SsrA-binding protein partners with tmRNA to rescue stalled bacterial ribosomes. The target here was a version from Mycoplasmatota, possibly a single domain of it, and the site was a patch of strands bordered by helices and loops. The binder was a nanobody of 122 residues.

Target sequence: MFKYSKIIMLMKIISNNKIAFRDYEILERFDTGIVLEGWEVKSARAGEVSLSNAFCSIYKNELWLKESFFKKYMLLKVDETKDRKLLMHKNEIRNLKFKLDTNHVTLIPLKIYFNNKSLIKVEIAIAKGLKKYDKRDKIAKEETQKRLQKIIKNY

Starting nanobody: QVQLVETGGGLVQPGGSLRLSCTASGYSFEYFNMNWVRQAPGKGLEWLSGINYNGTSTYYVDSVKGRFTISRDNAKNTLYLQMNSLQPDDTAVYFCARGMPFGDVGAVIMYWGQGTQVTVSS

This is the structural model for those sequences.
């Protein structure tokens, strides 16, 4: 009892998906394991992981992390953005699939981290995209200037 | 790297037709909703049409309903916009844009192409 009350177990973030919190409304969060190869574990320990383009899909009742980036080292011949299996109970995956199929939501990773037992975990979320109206004005101001000048140049 | 390349623009007379194409690469096209947007000279971006990731639902702004048809071919990683009954106020640069994976069409538009010019003039 005394030992547990004075020990603070630190979790170490490997990578946050900042885009998830910028572009989505986070509705519900879930913790998952992840199947990694040795080179991916090395990249994760070095913090060389990006989730910015990543999303989750469910196929044949398996949960997949798609388009996550783990940096390879040296001349290793691997796919840095290959699909990676996430670990979650089968009944939970079925419930996720039902929610995704019946709502206008998506499933995205929020962070990848070491938990208090030093296991690599991925927190994922059911998320609703920000309305096109809210993002269109910001994107239009920056991208419009660049693209208009290209168009003028070509005519 | 996400790339979207629009083609099929050009000069057309009022009442004419054009078919725009957008070839996607660098991502898993079949999981993403896709959109067409345009920008007339000196104006902001206007969302025109969207299609969900598997092509089963399509959406249009009222001003193009009945004249424009969005479609996709996931085997070819290609998005299309068939534009009929074109009028001078349809003159703009047309962009295809990647939406969110699954979810609402027209949300989370973060990537788009360089655009293709459509000019409707007599």
């Amino acid at each position: 009892m005394f030992k547990y009350s004075k020990i603070i177990m630190l979790m170490k973030i490997i990578s946050n998906n900042k885009i998830a919190f910028r572009d989505y409304e986070i509705l519900e969060r879930f913790d998952t394991g992840i199947v990694l190869e040795g080179w991916e574990v090395k990249s994760a320990r070095a913090g060389e992981v990006s989730l910015s383009n990543a999303f989750c899909s469910i196929y044949k009742n398996e949960l997949w992390l798609k388009e996550s980036f783990f940096k390879k080292y040296m001349l290793l011949k691997v796919d840095e953005t290959k699909d990676r299996k996430l670990l979650m109970h089968k009944n939970e995956i079925r419930n996720l699939k039902f929610k995704l199929d019946t709502n206008h939501v998506t499933l995205i990773p929020l962070k990848i981290y070491f938990n208090n037992k030093s296991l690599i975990k991925v927190e994922i979320a059911i998320a609703k995209g920000l309305k096109k109206y809210d993002k269109r004005d910001k994107i239009a101001k920056e991208e419009t200037q660049k693209r208009l000048q290209k168009i003028i140049k070509n005519y | 790297q996400v790339q979207l390349v629009e083609t099929g623009g050009g000069l057309v007379q009022p009442g004419g037709s054009l078919r725009l194409s957008c070839t996607a690469s660098g991502y898993s096209f079949e999981y993403f909703n896709m959109n067409w947007v345009r920008q007339a000279p000196g104006k902001g971006l206007e969302w025109l049409s969207g299609i969900n990731y598997n092509g089963t639902s399509t959406y249009y702004v009222d001003s193009v309903k009945g004249r424009f048809t969005i479609s996709r071919d996931n085997a070819k990683n290609t998005l299309y916009l068939q534009m009929n009954s074109l009028q001078p106020d349809d003159t703009a640069v047309y962009f295809c844009a990647r939406g969110m994976p699954f979810g609402d069409v027209g949300a989370v538009i973060m990537y788009w192409g360089q655009g293709t010019q459509v000019t409707v003039s007599s």

All structures and binding outcomes described here came from computation, not from experiments. Residues are numbered sequentially along each chain, without an antibody numbering scheme.

At the start, the nanobody's third binding loop, CDR3, supplied most of the interface. Its M100, A107 and V108 gathered around target G129, while P101 and F102 rested on target F55. From CDR1, Y31 and F32 also met F55, and S28 hydrogen-bonded to target E67. Each candidate was made from the running best and compared with it.

## Candidate 1: I109L

The CDR3 substitution I109L came out ahead in the prediction. Isoleucine had made no steady contact with the target, whereas leucine lay against target Y133. Leucine branches farther from the backbone, which may have helped it reach the ring. The pose also shifted: binder D104 gained a salt bridge to target K131, and framework W112 stopped packing against target R147. I109L was carried forward.

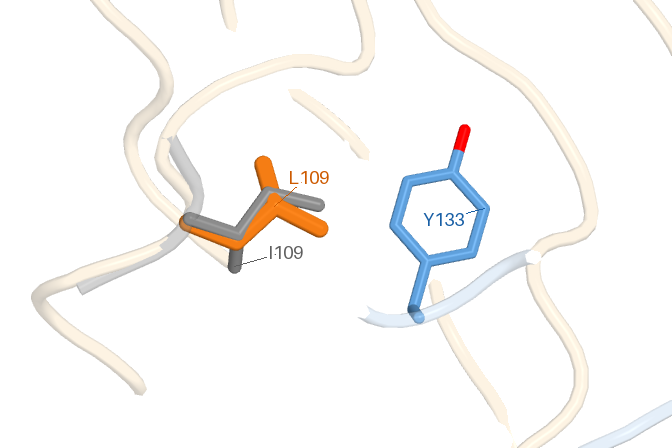
I109L beside target Y133, with the old binder laid onto the new pose, the old side chain in gray, the new one in orange and the target in blue. These views use one predicted model apiece and draw its polar contacts as dashes; the text goes by what most predictions agree on, which may be fewer bonds.

## Candidate 2: G106A and L109F

Combining G106A with L109F in CDR3 made predicted binding far weaker. Binder G106 had hydrogen-bonded through its backbone to target Y133, the same residue that L109 touched. The variant could not be placed reliably, so its contacts were unknown. Either the added methyl group or the larger ring might have crowded this corner. Neither was kept.

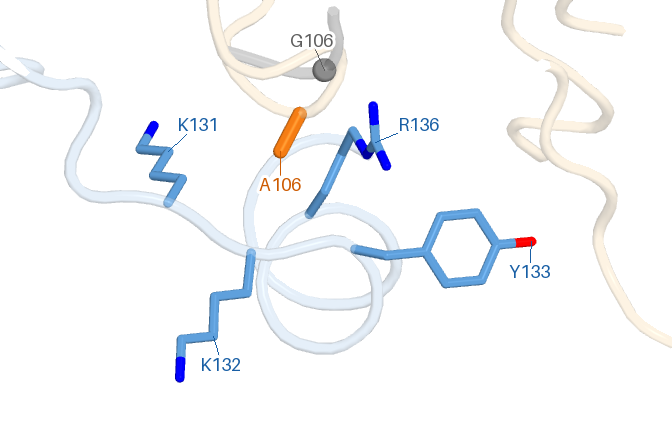
G106A with target K131, K132, Y133 and R136.

## Candidate 3: A107G

A107G, alone in CDR3, was predicted to be severely damaging. Alanine had sat against target G129, and with glycine no dependable pose emerged. A target glycine leaves its backbone exposed, so even a methyl group can fit closely against it. Removing that methyl probably cost this fit, loosened the loop, or both.

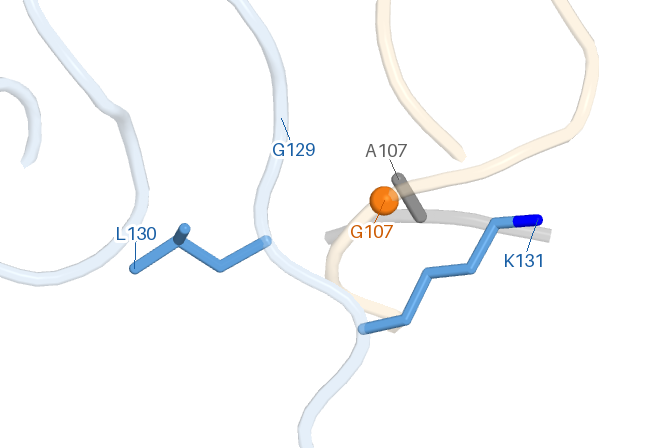
A107G near target G129, L130 and K131, with the variant laid onto the earlier design's pose.

## Candidate 4: Y31N and M100L

Y31N in CDR1 together with M100L in CDR3 underperformed badly in silico. Binder Y31 had covered target F55 and K66, while M100 had nestled among target Y24, T106 and G129. The new arrangement was too uncertain to read. Asparagine lacks tyrosine's broad face and leucine lacks methionine's reach, so either could have contributed.

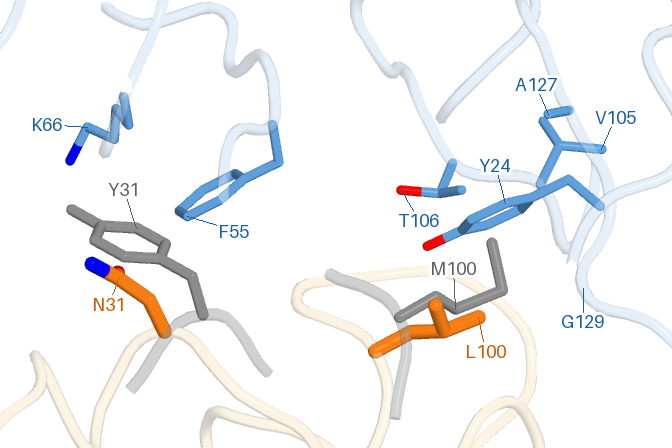
M100L and Y31N with target residues including Y24, F55, K66, T106 and G129.

## Candidate 5: M100Q and A107G

The CDR3 pair M100Q and A107G came out far behind in the prediction. Both original residues had touched target G129, and the variant had no trustworthy pose. Glutamine roughly preserves methionine's length but ends in a polar amide that is costly to bury. However, A107G had already done severe harm alone, so glutamine's own effect remained unknown.

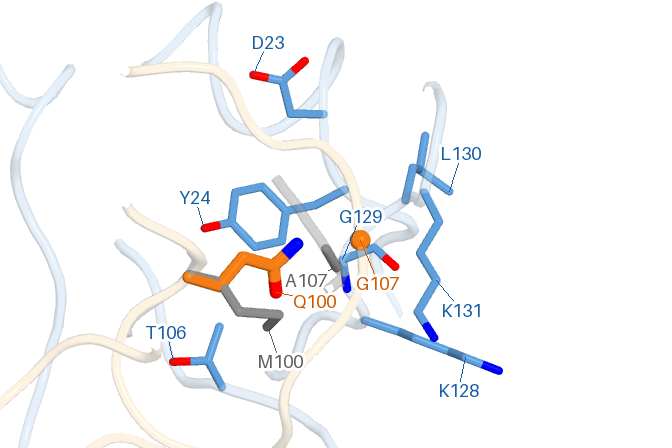
M100Q and A107G near target Y24, T106 and G129, with the variant laid onto the earlier design's pose.

## Candidate 6: R98S

With R98S, at the base of CDR3, predicted binding was much weaker. Arginine had only grazed target E67, yet the serine variant could not be positioned with confidence. The contacts did not explain so large a loss. One possibility is that R98 supported the loop's shape, as a residue can matter without contributing much surface.

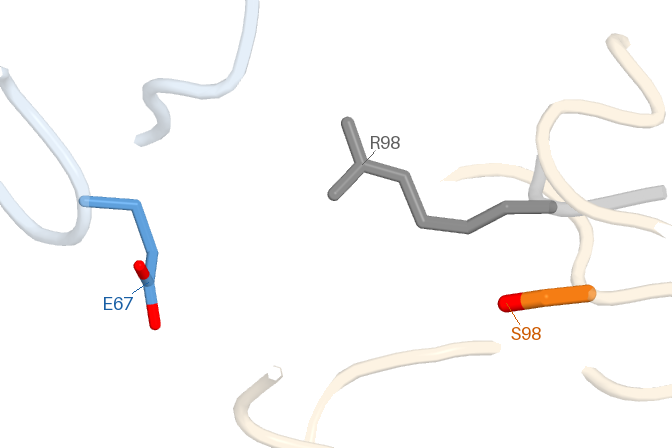
R98S beside target E67.

## Candidate 7: S28D

S28D in CDR1 underperformed the running best in silico. Serine had hydrogen-bonded to target E67 through both backbone and side chain. Aspartate instead formed a salt bridge with target K66, but brought its negative charge close to target E67 and D83. The pose shifted, and binder D104 came against target H104. Repulsion and the lost hydrogen bonds probably outweighed these gains, a reminder to check all the neighbours of a new charge.

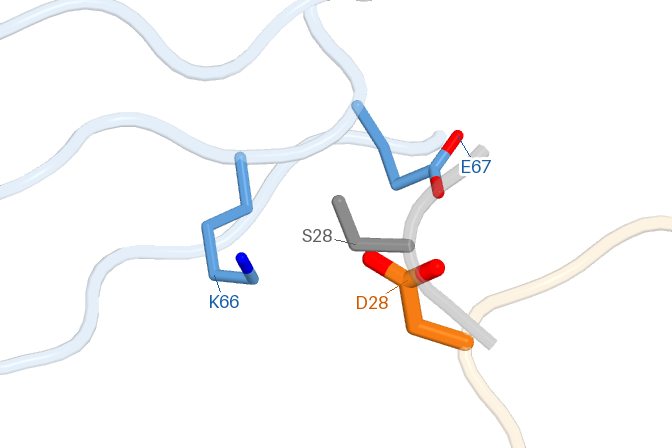
S28D with target K66 and E67.

## Candidate 8: P101F and A107S

Introducing P101F and A107S into CDR3 was predicted to be highly damaging. Binder P101 had leaned on target F55 and made a backbone hydrogen bond to target T106, while A107 had met target G129. No reliable pose was found for the variant. Replacing proline removes a backbone constraint, and serine adds a hydroxyl at a close contact, but the two effects could not be separated.

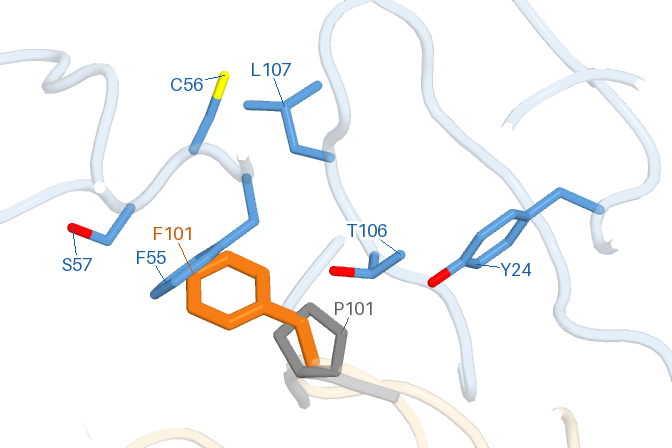
P101F near target F55, C56, S57 and T106, with the variant laid onto the earlier design's pose.

## Candidate 9: R98S and F102L

R98S paired with F102L in CDR3 fell far behind in the prediction. The ring of binder F102 had lain against target F55 and S57, and R98 had just brushed target E67. The variant's placement was unresolved. Because R98S alone had been enough for a large loss, this said little about leucine at position 102.

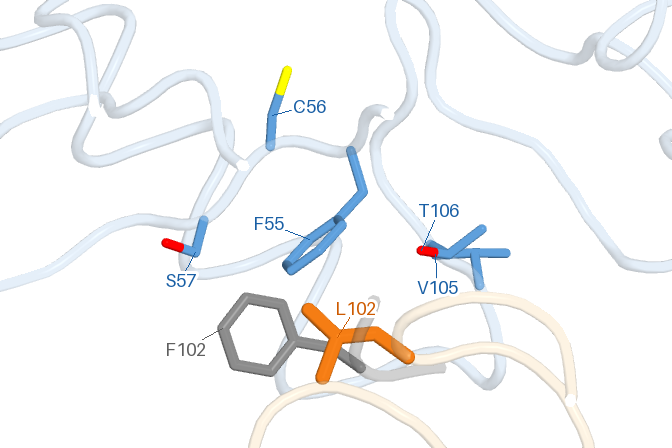
F102L with target F55, C56, S57, V105 and T106.

## Candidate 10: G106P

Predicted binding was far weaker after the CDR3 substitution G106P. Glycine had made a backbone hydrogen bond to target Y133, whereas the proline variant gave no credible pose. Proline has no backbone amide hydrogen and cannot adopt many of the angles open to glycine, so it may have prevented the loop from turning as before.

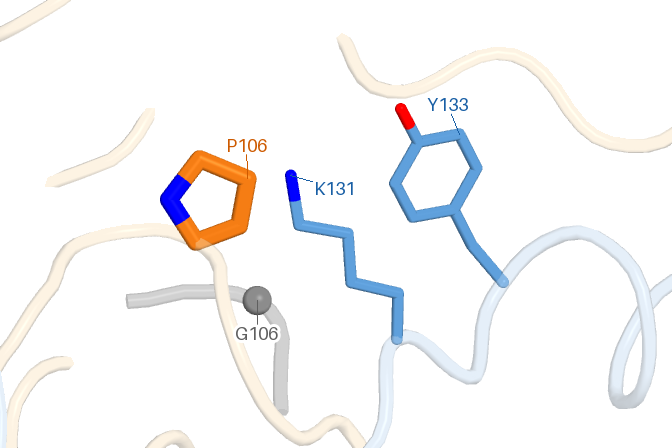
G106P beside target K131 and Y133.

## Candidate 11: M100H and Y111N

A candidate carrying M100H and Y111N, both in CDR3, greatly underperformed in silico. Binder M100 had fitted against target Y24, T106 and G129, and Y111 had hydrogen-bonded to target N53. New contacts could not be assigned. Histidine is more rigid and polar than methionine, and asparagine is much shorter than tyrosine, making either a plausible cause.

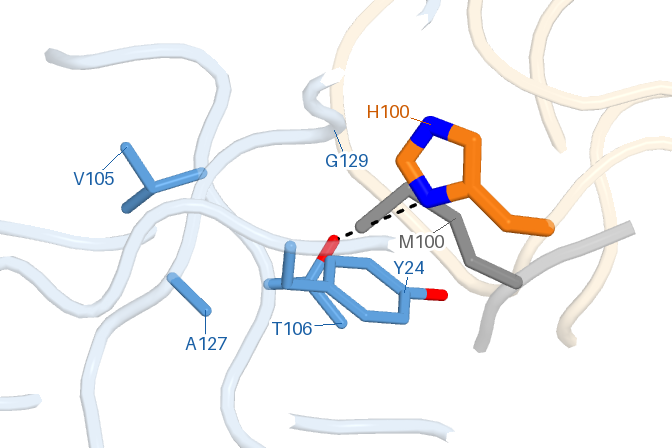
M100H among target Y24, V105, T106, A127 and G129.

## Candidate 12: F102W and G103A

The adjacent CDR3 substitutions F102W and G103A were predicted to be very damaging. Binder F102 had contacted target F55 and S57, while G103 had shared a backbone-to-backbone hydrogen bond with target V105. The modelled complex was too uncertain to interpret. A bulkier ring, a less flexible backbone or both may have disturbed this stretch. The running best still carried only I109L.

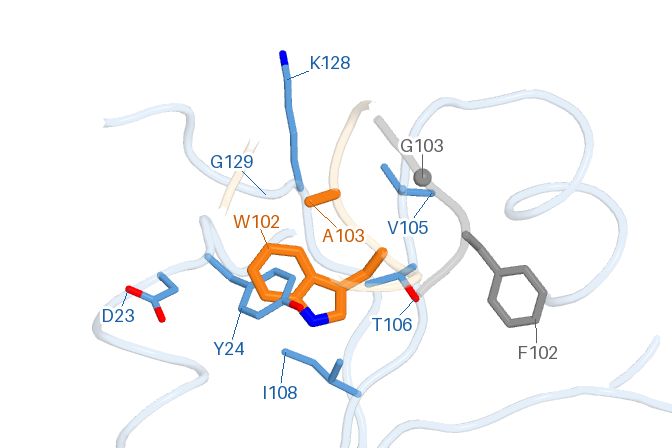
F102W and G103A near target Y24, V105 and T106, with the variant laid onto the earlier design's pose.

## Candidate 13: Y31W and M110R

Y31W in CDR1 together with M110R in CDR3 outperformed the running best in silico. Tryptophan kept tyrosine's contacts with target F55 and K66 and extended to target S57. Arginine, like methionine, lay against target I19, but added a salt bridge to target D23 and a hydrogen bond to the backbone of target S52. Its hydrocarbon stem and charged tip seemed to suit this mixed surface, despite the nearby positive charge of target R22.

The pose shifted too. Binder F102 moved from target F55 and S57 to target L100 and T106, and binder G103 lost its hydrogen bond to target V105. Neither substitution could be credited alone, and both were carried forward.

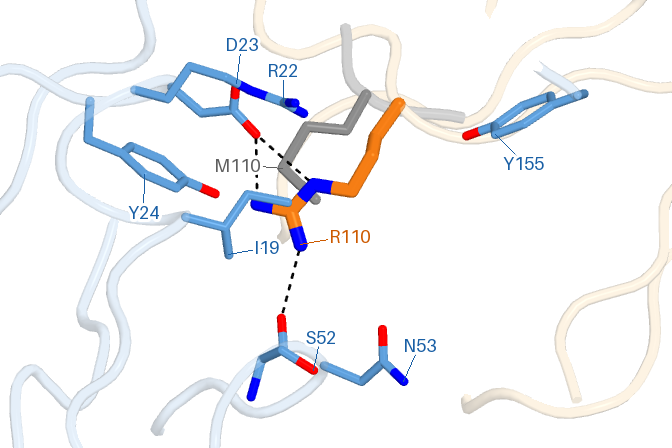
M110R with target residues including I19, R22, D23 and S52.

## Candidate 14: W31Y and F102N

Reverting with W31Y while adding F102N made predicted binding weaker. Tyrosine still touched target F55 and K66 but no longer reached S57. Binder N102 traded phenylalanine's packing against target L100 and T106 for hydrogen bonds to the backbones of target L100 and V105. In the shifted pose, binder R110 was also no longer close to target R22. Lost aromatic surface at either position may have outweighed these apparent benefits.

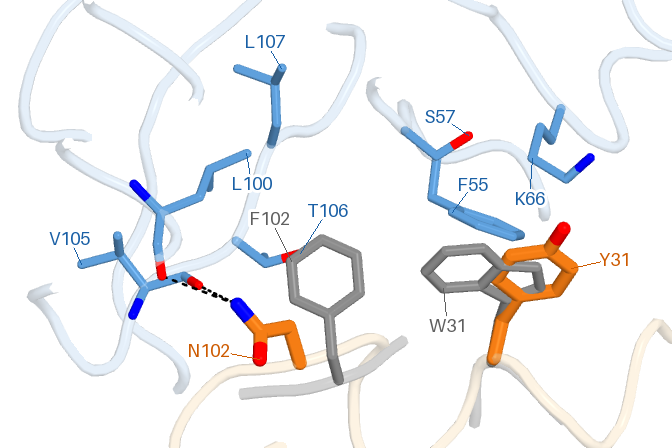
F102N and W31Y with target residues including F55, S57, K66, L100 and V105.

## Candidate 15: M100L

On its own, M100L in CDR3 came out far behind in the prediction. Methionine had been seated among target Y24, V105, T106 and G129, and leucine yielded no convincing pose. Both residues are hydrophobic, so the difference probably lay in shape: a slender, flexible chain can fit where a branched one cannot.

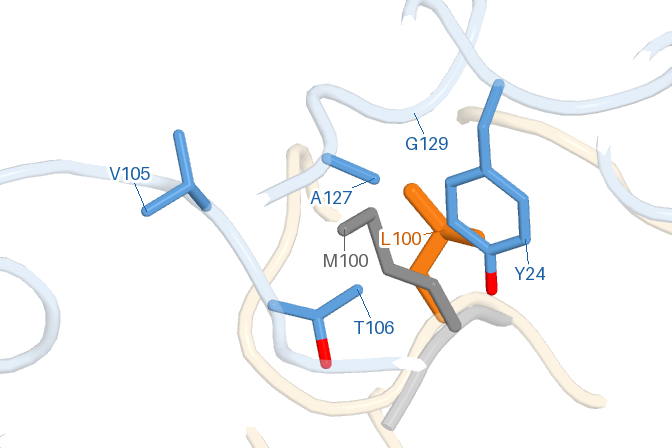
M100L near target Y24, V105, T106 and G129, with the variant laid onto the earlier design's pose.

## Candidate 16: R110W

R110W in CDR3 was predicted to be damaging. Tryptophan lay against target R22, D23 and D134 and hydrogen-bonded to D23, but gave up arginine's salt bridge and its contacts with target I19 and S52. As the pose moved, binder Y111 lost its hydrogen bond to target N53. The new packing apparently did not repay these losses, and R110 stayed.

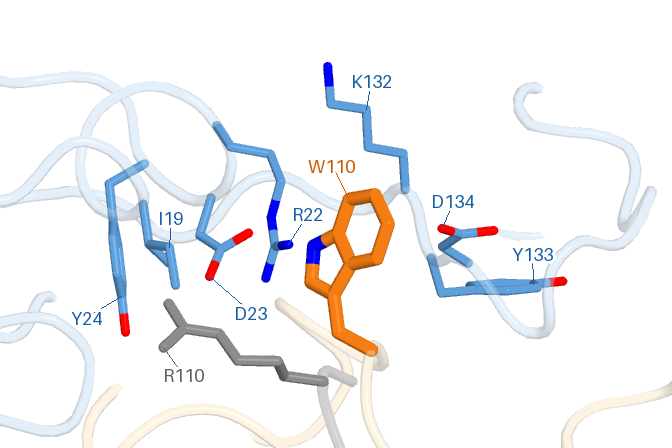
R110W with target residues including I19, R22, D23 and D134.

## What the predictions favored

The overall best was candidate 13, carrying Y31W, I109L and M110R. Its predicted binding was far stronger than that of the starting design, although confidence in its modelled interface was only moderate.

Final nanobody: QVQLVETGGGLVQPGGSLRLSCTASGYSFEWFNMNWVRQAPGKGLEWLSGINYNGTSTYYVDSVKGRFTISRDNAKNTLYLQMNSLQPDDTAVYFCARGMPFGDVGAVLRYWGQGTQVTVSS

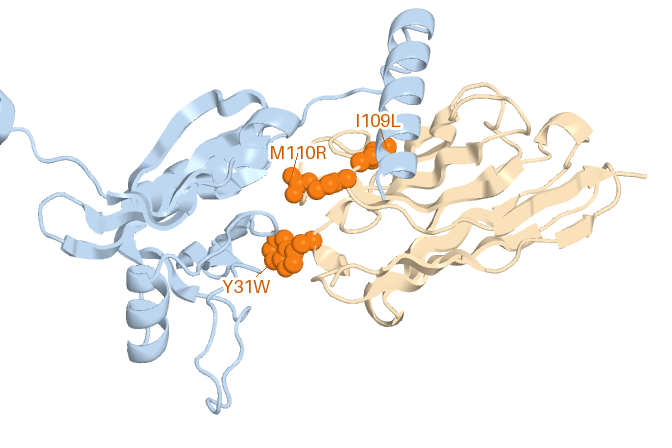
The whole final complex, with the target in pale blue, the binder in pale orange and the side chains that differ from the start as orange spheres.

At the centre of the site, the predictions favored a close fit: flexible, unbranched methionine at binder position 100 and alanine at 107, both against target G129. They also favored keeping binder G106 and R98, perhaps for loop shape. The single substitution tried at each of these four positions caused a large loss.

Around that centre, they favored leucine at 109 against target Y133, arginine at 110 facing target D23, and a small, neutral hydrogen-bonding residue at 28 beside target E67. A large aromatic at 31 and proline at 101 covered target F55, and phenylalanine at 102 met target L100. Evidence for those three, as for binder G103 and Y111, came only from paired substitutions.

The predictions argued against adding negative charge beside target E67, branching the side chain at binder position 100, putting proline at 106, removing the methyl at 107, or trading the salt bridge at 110 for aromatic bulk.